Substitutions in a nanobody directed at an Actinomycetes transcriptional regulator

The target is a transcriptional regulator from Actinomycetes: MEPDQPSYISYEEFGRRFLEYAVSEQRIAEAFGELTGAAFDFGPIGVGPGRLAKVTAQVELGRPRILRYVDAFISFELTIPLHVDLVVDLAVDRSRFRVDGTVHLHLTARTADPLRVIIDIAEPRPADVRVNVASATKRGQLLRVLASVDHEIRRFVARYIAEEIRKPEIAAVRNIDVATRLDAAWKL

The starting nanobody, numbered sequentially along its chain, is: EVQLLESGGGLVQPGGSLRLSCAASGFTFSNSDMSWVRQAPGKGPEWVSGISLSTGKTYYADSVKGRFTISRDNSKNTLYLQMNSLRAEDTAVYYCAREIISFKVIVVDYRGQGTLVTVSS

Here is the predicted structure of the unmutated complex.
């Protein structure tokens, strides 16, 4: 009667499978899922000639899509839908615009001494926010105002996301101290 | 172990058609959502199309809507992407992927080498 034999794998293959398990889609989904439905406002701000136009925006984040690539590395491309409800007040005219966009983040799983798994998140920049509010109108006066608003929206959204990823809930999943967790499991 | 093997790529002229296939194993096919992801040279990955394997409902990125059709054959654990009216910008490595949904997040999990589609005169 032969006992069951384990399917042996190399140390390298074990390490790759360990990382895939440790940086699971569920952990990433749990960390970033809290962004879904988040909403914030900015403004009023003065824009355009003489800063006479006043702009207020309400921003809502949609459900993230995470493209997880698993091979020799584990990397992620995170795309977060962005919904903007904008009011432009020109003193004698008030215009309302609804614009969609996206926020893009790149994440890489890395390993570090003395036995850590690190999720390295590139700091979001205004360029990582893709929105084109100016395209919502053909009116020349509004085009110039909305072009400056695009820049402000990108800045505020990038800052909001940067602050969200620094919060303890996300910060905790970005640095996994494997050695400490193994020590805890080793004790009864 | 999840295995996804893409095939059917090649060289095609603009306006032409190709059909991609993905053989899947190592997971419960009927409880899964699947999709196609592509990566053009020098660019980041792009989600192309998705399908619910249980309901058959399909979804498309705006860039391919009306030209591409995602489908499946549950008896063969196989996913398909029919690509019509191909353009130069469709040139990419195409991957099939497993979608995993939790906490209002969609995770698209892909791996391996994919299948190369080149659209050129």
């Amino acid at each position: 009667m032969e006992p069951d034999q384990p399917s042996y794998i190399s140390y390298e293959e074990f390490g790759r499978r360990f990382l895939e398990y440790a940086v699971s889609e569920q952990r990433i989904a749990e960390a970033f899922g809290e962004l879904t439905g988040a909403a914030f406002d900015f403004g009023p701000i003065g824009v355009g000639p003489g800063r006479l136009a006043k702009v207020t925006a309400q921003v809502e984040l949609g459900r993230p899509r995470i493209l997880r690539y698993v091979d020799a590395f584990i990397s992620f491309e995170l795309t977060i839908p962005l919904h903007v409800d904008l009011v432009v007040d020109l003193a004698v005219d008030r215009s309302r615009f609804r614009v969609d966009g996206t926020v893009h983040l790149h994440l890489t799983a890395r390993t570090a001494d003395p036995l850590r798994v690190i999720i390295d998140i590139a700091e979001p920049r205004p360029a990582d926010v893709r929105v084109n509010v100016a395209s919502a109108t053909k009116r020349g006066q509004l085009l110039r105002v909305l072009a400056s608003v695009d820049h402000e929206i990108r800045r505020f959204v990038a800052r909001y996301i940067a602050e969200e990823i620094r919060k303890p809930e996300i910060a905790a999943v970005r640095n996994i101290d494997v050695a400490t967790r193994l020590d805890a499991a080793w004790k009864l | 172990e999840v295995q996804l093997l893409e095939s059917g790529g090649g060289l095609v002229q603009p306006g032409g058609s190709l059909r991609l296939s993905c053989a899947a194993s190592g997971f419960t096919f009927s409880n899964s959502d699947m999709s196609w992801v592509r990566q053009a040279p020098g660019k980041g990955p792009e989600w192309v199309s998705g399908i619910s394997l249980s309901t058959g409902k399909t979804y498309y990125a705006d860039s391919v809507k009306g030209r591409f059709t995602i489908s499946r054959d549950n008896s063969k654990n196989t996913l398909y992407l029919q690509m019509n009216s191909l353009r130069a910008e469709d040139t990419a490595v195409y991957y099939c992927a497993r979608e995993i949904i939790s906490f209002k997040v969609i995770v698209v999990d892909y791996r391996g080498q994919g299948t190369l589609v080149t659209v050129s005169s």

All structures and binding effects described here are computed predictions rather than experimental measurements.

The first design makes the substitution V108W in the binder's CDR3, where valine rests against target R65 and L67 and forms backbone hydrogen bonds with I66 and R68. The predicted outcome, relative to the parent (the best design so far), is a large loss. No reliable pose emerges, suggesting that tryptophan is too bulky to lie against this target strand.

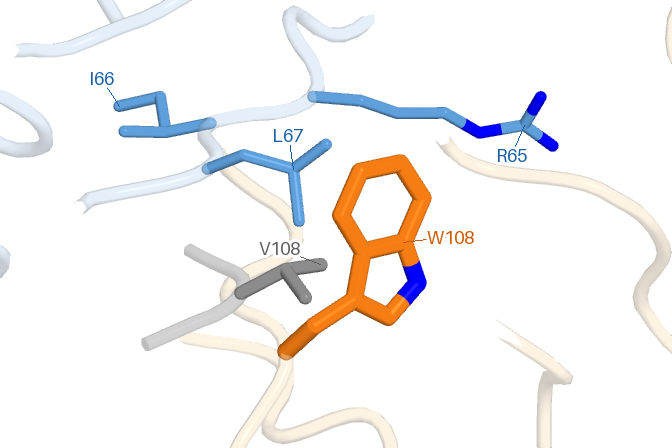
V108W is shown with target R65, I66 and L67, with the old side chain gray, the new one orange and target residues blue. Dashes in these pictures mark polar contacts in a single prediction; only those that persist from model to model count as bonds in the text.

I101L alters a CDR3 residue that only grazes target R63. With leucine, the modelled complex appears far less stable than the parent's. The new residue makes no persistent target contact, but so small a change hardly explains the loss.

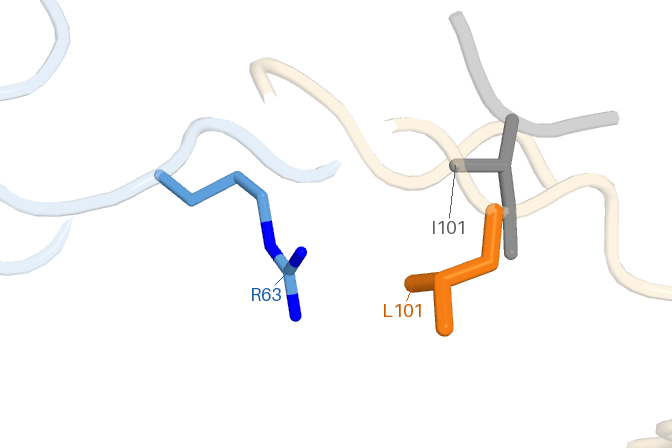
I101L is shown with target R63.

V105M replaces a CDR3 valine lying against target A29, in a helix, and against P64 and I66. The substitution is expected to lower affinity. Methionine keeps these neighbors and also reaches target I28 and F32, so it may crowd a space that valine already fits.

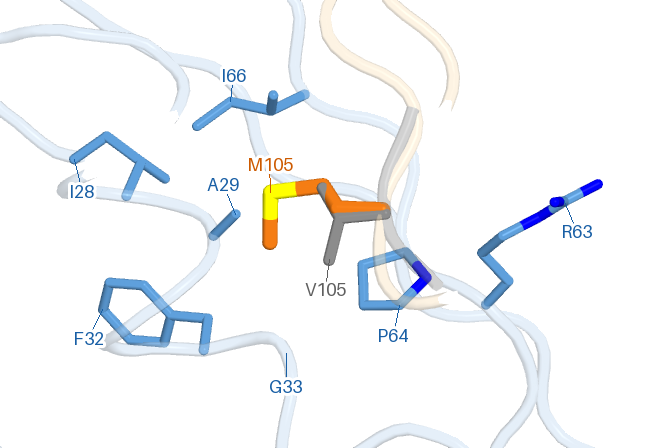
V105M is shown among target I28, A29, F32, P64 and I66.

V105I lengthens the same valine by one carbon beside target A29, P64 and I66. This variant is predicted to be a worse binder than the parent. Like methionine, isoleucine adds contact with target I28, which again suggests limited room between helix and strand.

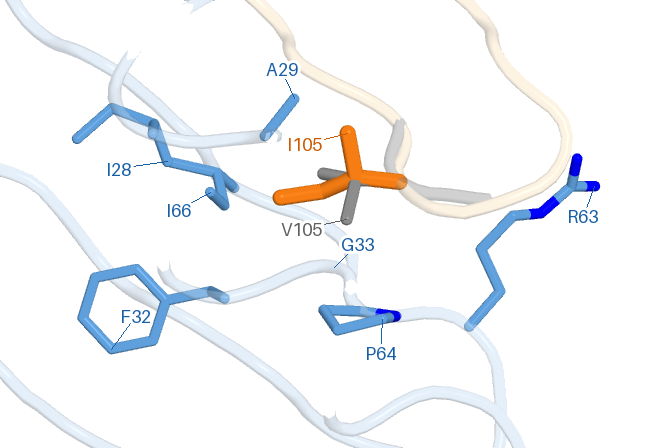
V105I is shown among target I28, A29, F32, P64 and I66.

V108I returns to the valine resting on target R65 and L67. Against the parent, the computed binding outcome is essentially unchanged. Isoleucine preserves the packing and backbone bonds, probably because it resembles valine in shape. Elsewhere, binder E99 loses its salt bridge to target R65, while binder E1 gains one to target R16 and approaches the like-charged E13. Valine is retained.

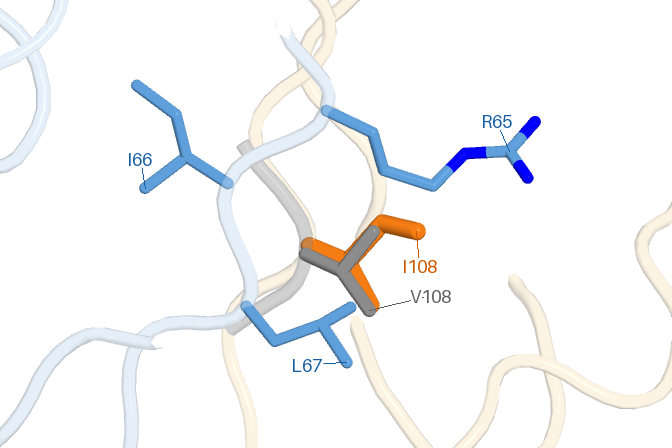
V108I is shown with target R65, I66 and L67.

I106M changes a CDR3 residue that contacts target R63 and R65 and pairs its backbone with P64 and I66. The modelled complex appears less stable than the parent's. The backbone bonds survive, but packing against both arginines disappears, as does contact between binder V108 and target R65. Flexible methionine may sit less securely on the strand.

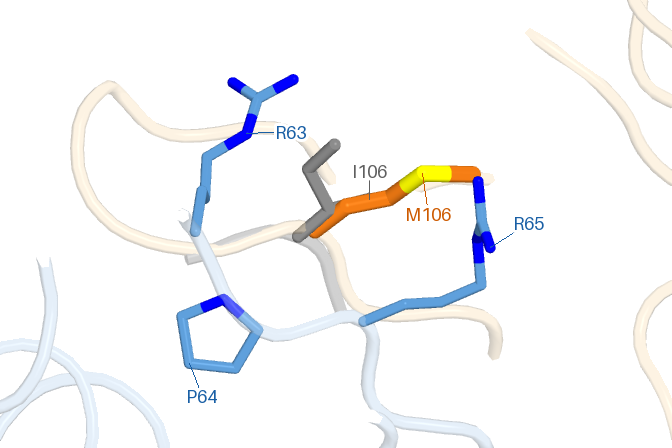
I106M is shown with target R63, P64 and R65.

S102D puts a negative charge at a CDR3 position with no lasting target contact. It is expected to raise affinity, and this design becomes the parent. Aspartate makes no lasting contact either, but others shift. Binder P45 meets target Y69, binder V108 packs against target I66, and binder Y110 gains a hydrogen bond to the target's R68 backbone. Binder I100 and V107 lose their respective contacts with target E25 and I66, and V108 loses its backbone bond to R68. The benefit may be indirect, through loop conformation.

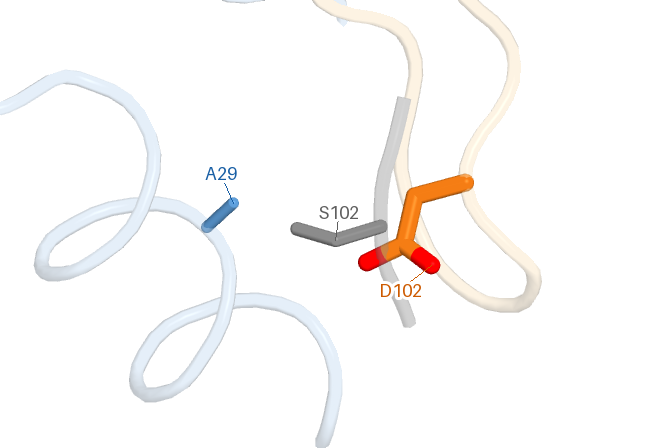
S102D is shown with target A29.

F103W enlarges the next CDR3 residue, which has no consistent target partner in this parent. The variant is predicted to bind about as well as the parent and is not kept. Tryptophan only brushes target E34 and R63, apparently too lightly to matter.

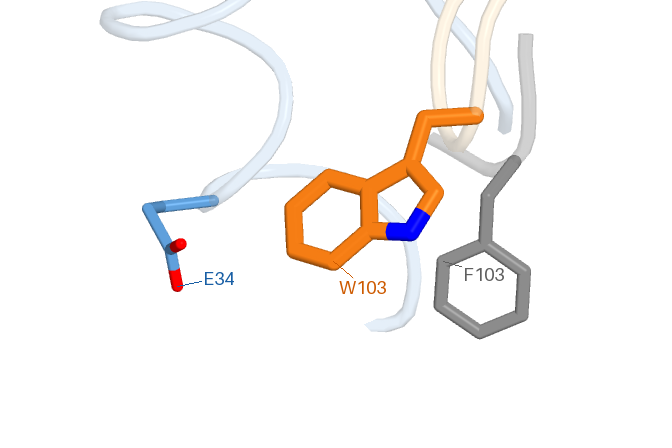
F103W is shown with target E34.

E99W removes the CDR3 glutamate that forms a salt bridge with target R65. Compared with the parent, the predicted outcome is a large loss, and the binder cannot be placed with confidence. Since V108I loses this bridge without a net penalty, tryptophan's bulk probably contributes.

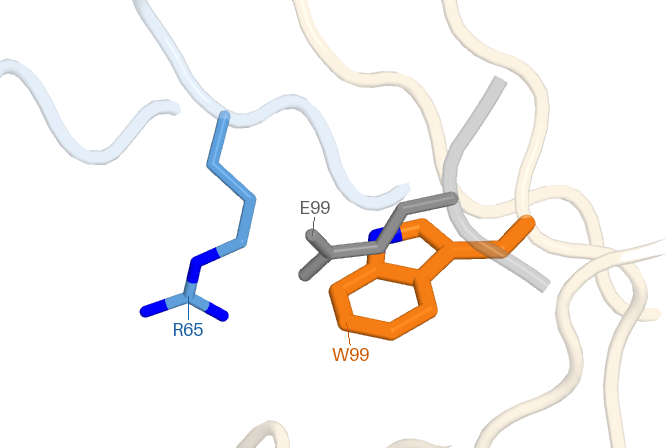
E99W is shown with target R65.

I106M is next made alongside S102D, again replacing the isoleucine against target R63 and R65. The computed complex appears less stable than the parent's. This time both packing and backbone bonds persist, so contacts do not explain the loss, although methionine's flexibility could account for both results.

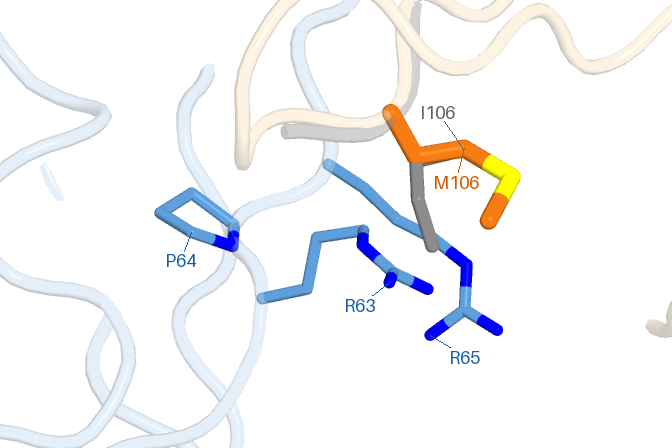
I106M is shown with target R63, P64 and R65.

I106T puts a smaller, polar residue in place of that isoleucine on target R63 and R65. It is expected to lower affinity sharply. Threonine keeps the backbone bonds but packs against neither arginine, and binder E99 loses its salt bridge amid other rearrangements. Branching at the beta carbon seems insufficient without isoleucine's nonpolar surface.

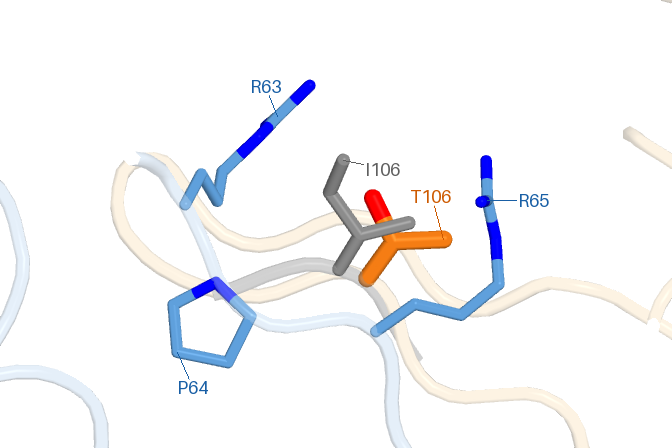
I106T is shown with target R63, P64 and R65.

V107I extends a CDR3 valine that touches only E25 of the target helix. The variant is predicted to be a better binder than the parent and replaces it, with S102D carried along. Isoleucine reaches target Q26 and A29 as well as E25, so its extra carbon probably covers more of the helix.

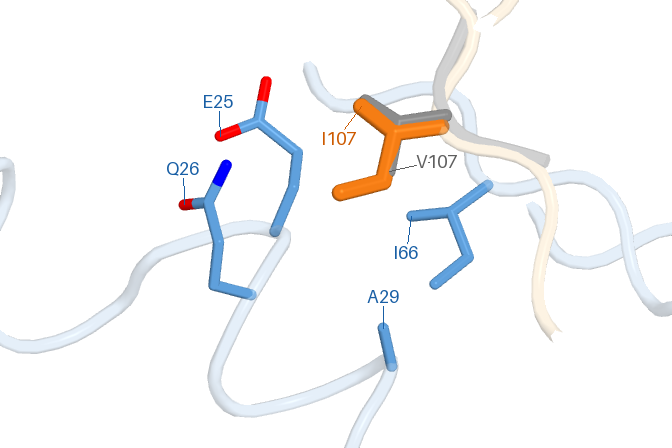
V107I is shown with target E25, Q26, A29 and I66.

L53G removes a CDR2 side chain that has no sustained contact with the target. The predicted outcome against the parent is neither gain nor loss, and leucine stays. Glycine also makes no such contact, consistent with a position outside the interface.

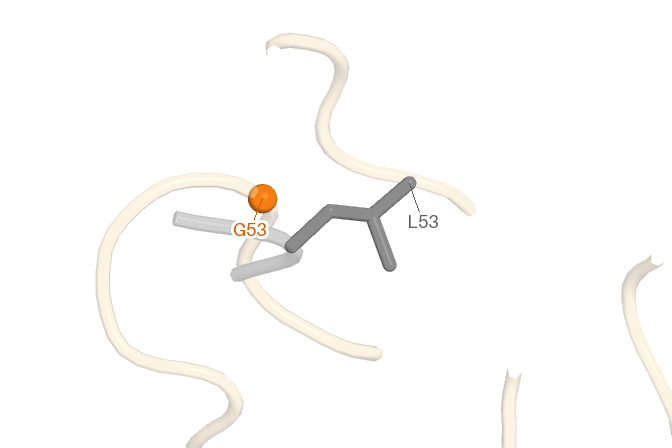
L53G is shown with no target residue near enough to draw.

I101V shortens a CDR3 residue that now leans on target R63. The modelled complex appears about as stable as the parent's, and isoleucine is retained. Valine keeps the contact. Its tolerance here, set against leucine's cost in an earlier parent, suggests that beta branching helps shape the loop.

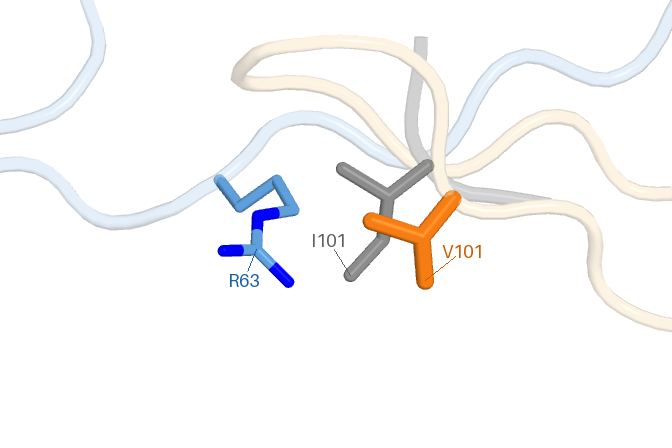
I101V is shown with target R63.

E99R reverses the charge of the binder residue paired with target R65. It is expected to lower affinity greatly. No dependable binding pose is found, plausibly because the longer arginine both repels R65 and, like tryptophan, fits poorly.

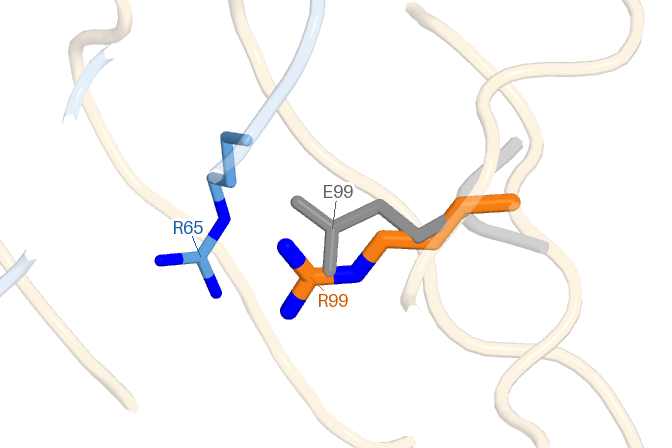
E99R is shown with target R65, with the variant superimposed on the parent's pose.

I107E introduces an acid where isoleucine covers target E25, Q26 and A29. This variant is predicted to be a far worse binder than the parent. Glutamate touches only E25, and binder F103 loses a contact it now has with target A29. Repulsion between the glutamates likely compounds the reduced packing.

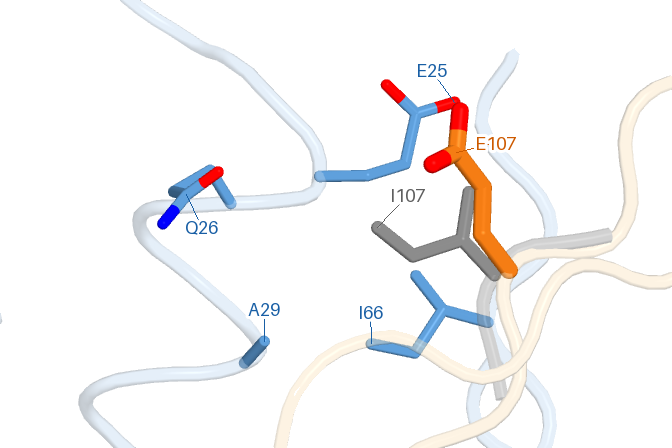
I107E is shown with target E25, Q26, A29 and I66.

I106E places the same acid where isoleucine meets target R63 and R65. With the parent as reference, the computed outcome is a loss. Glutamate retains the packing and backbone bonds and forms a salt bridge with R65. Among other shifts, however, binder E99 loses its own bridge, and binder F103 leaves target A29 and E30. The two binder acids may compete for one arginine.

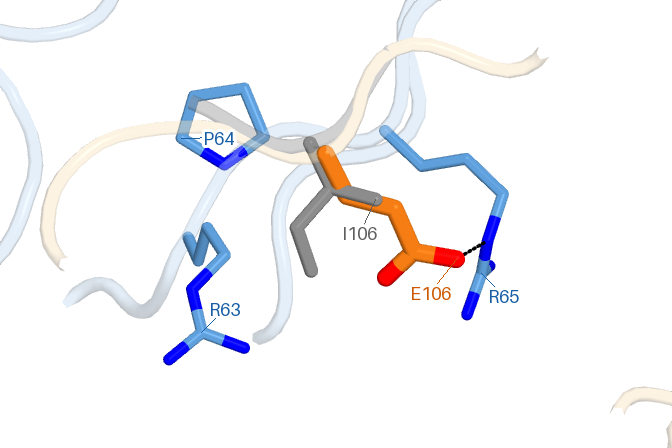
I106E is shown with target R63, P64 and R65.

I107T exchanges the isoleucine on target E25, Q26 and A29 for a small, neutral, polar residue. The modelled complex appears less stable than the parent's. Threonine reaches only E25, and binder F103 and K104 lose packing, although binder D102 gains a backbone hydrogen bond to target R63. Poorer coverage of the helix without charge repulsion would explain a milder loss than with glutamate.

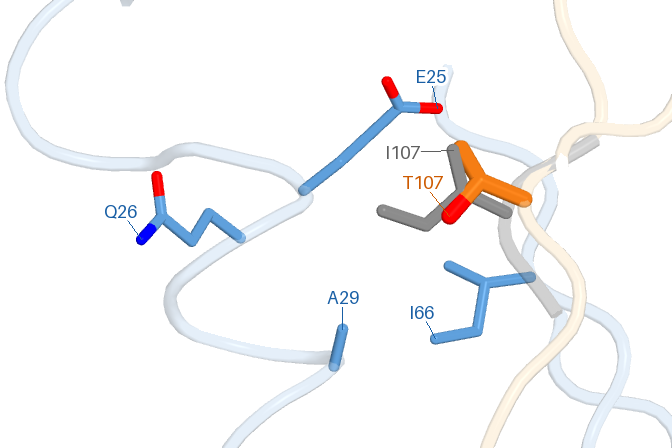
I107T is shown with target E25, Q26, A29 and I66.

The best design overall carries S102D and V107I, has a confidently modelled interface, and is predicted to bind far better than the starting nanobody: EVQLLESGGGLVQPGGSLRLSCAASGFTFSNSDMSWVRQAPGKGPEWVSGISLSTGKTYYADSVKGRFTISRDNSKNTLYLQMNSLRAEDTAVYYCAREIIDFKVIIVDYRGQGTLVTVSS

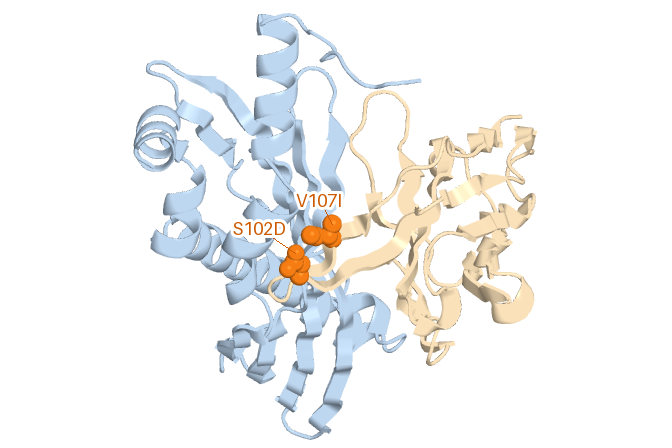
The final complex is shown with the target pale blue, the binder pale orange and the side chains of D102 and I107 as orange spheres.

For this target, the predictions favor a CDR3 whose residues 105 to 108 lie along the target strand, bonding to its backbone at P64 and I66 while also contacting the adjacent helix. Binder F103 and K104 extend this surface, and framework V37, P45 and W47 add packing around target R65 and L67. The central binder positions prefer nonpolar, beta-branched side chains of particular sizes: valine at 105, isoleucine at 106 and 107, and either at 108. Around them, the models favor glutamate at 99 opposite target R65, isoleucine or valine at 101, and aspartate over serine at 102. They disfavor tryptophan at 99 or 108, arginine at 99, leucine at 101, larger residues at 105, methionine at 106, and polar or acidic residues at 106 and 107, even where an acid would gain a salt bridge.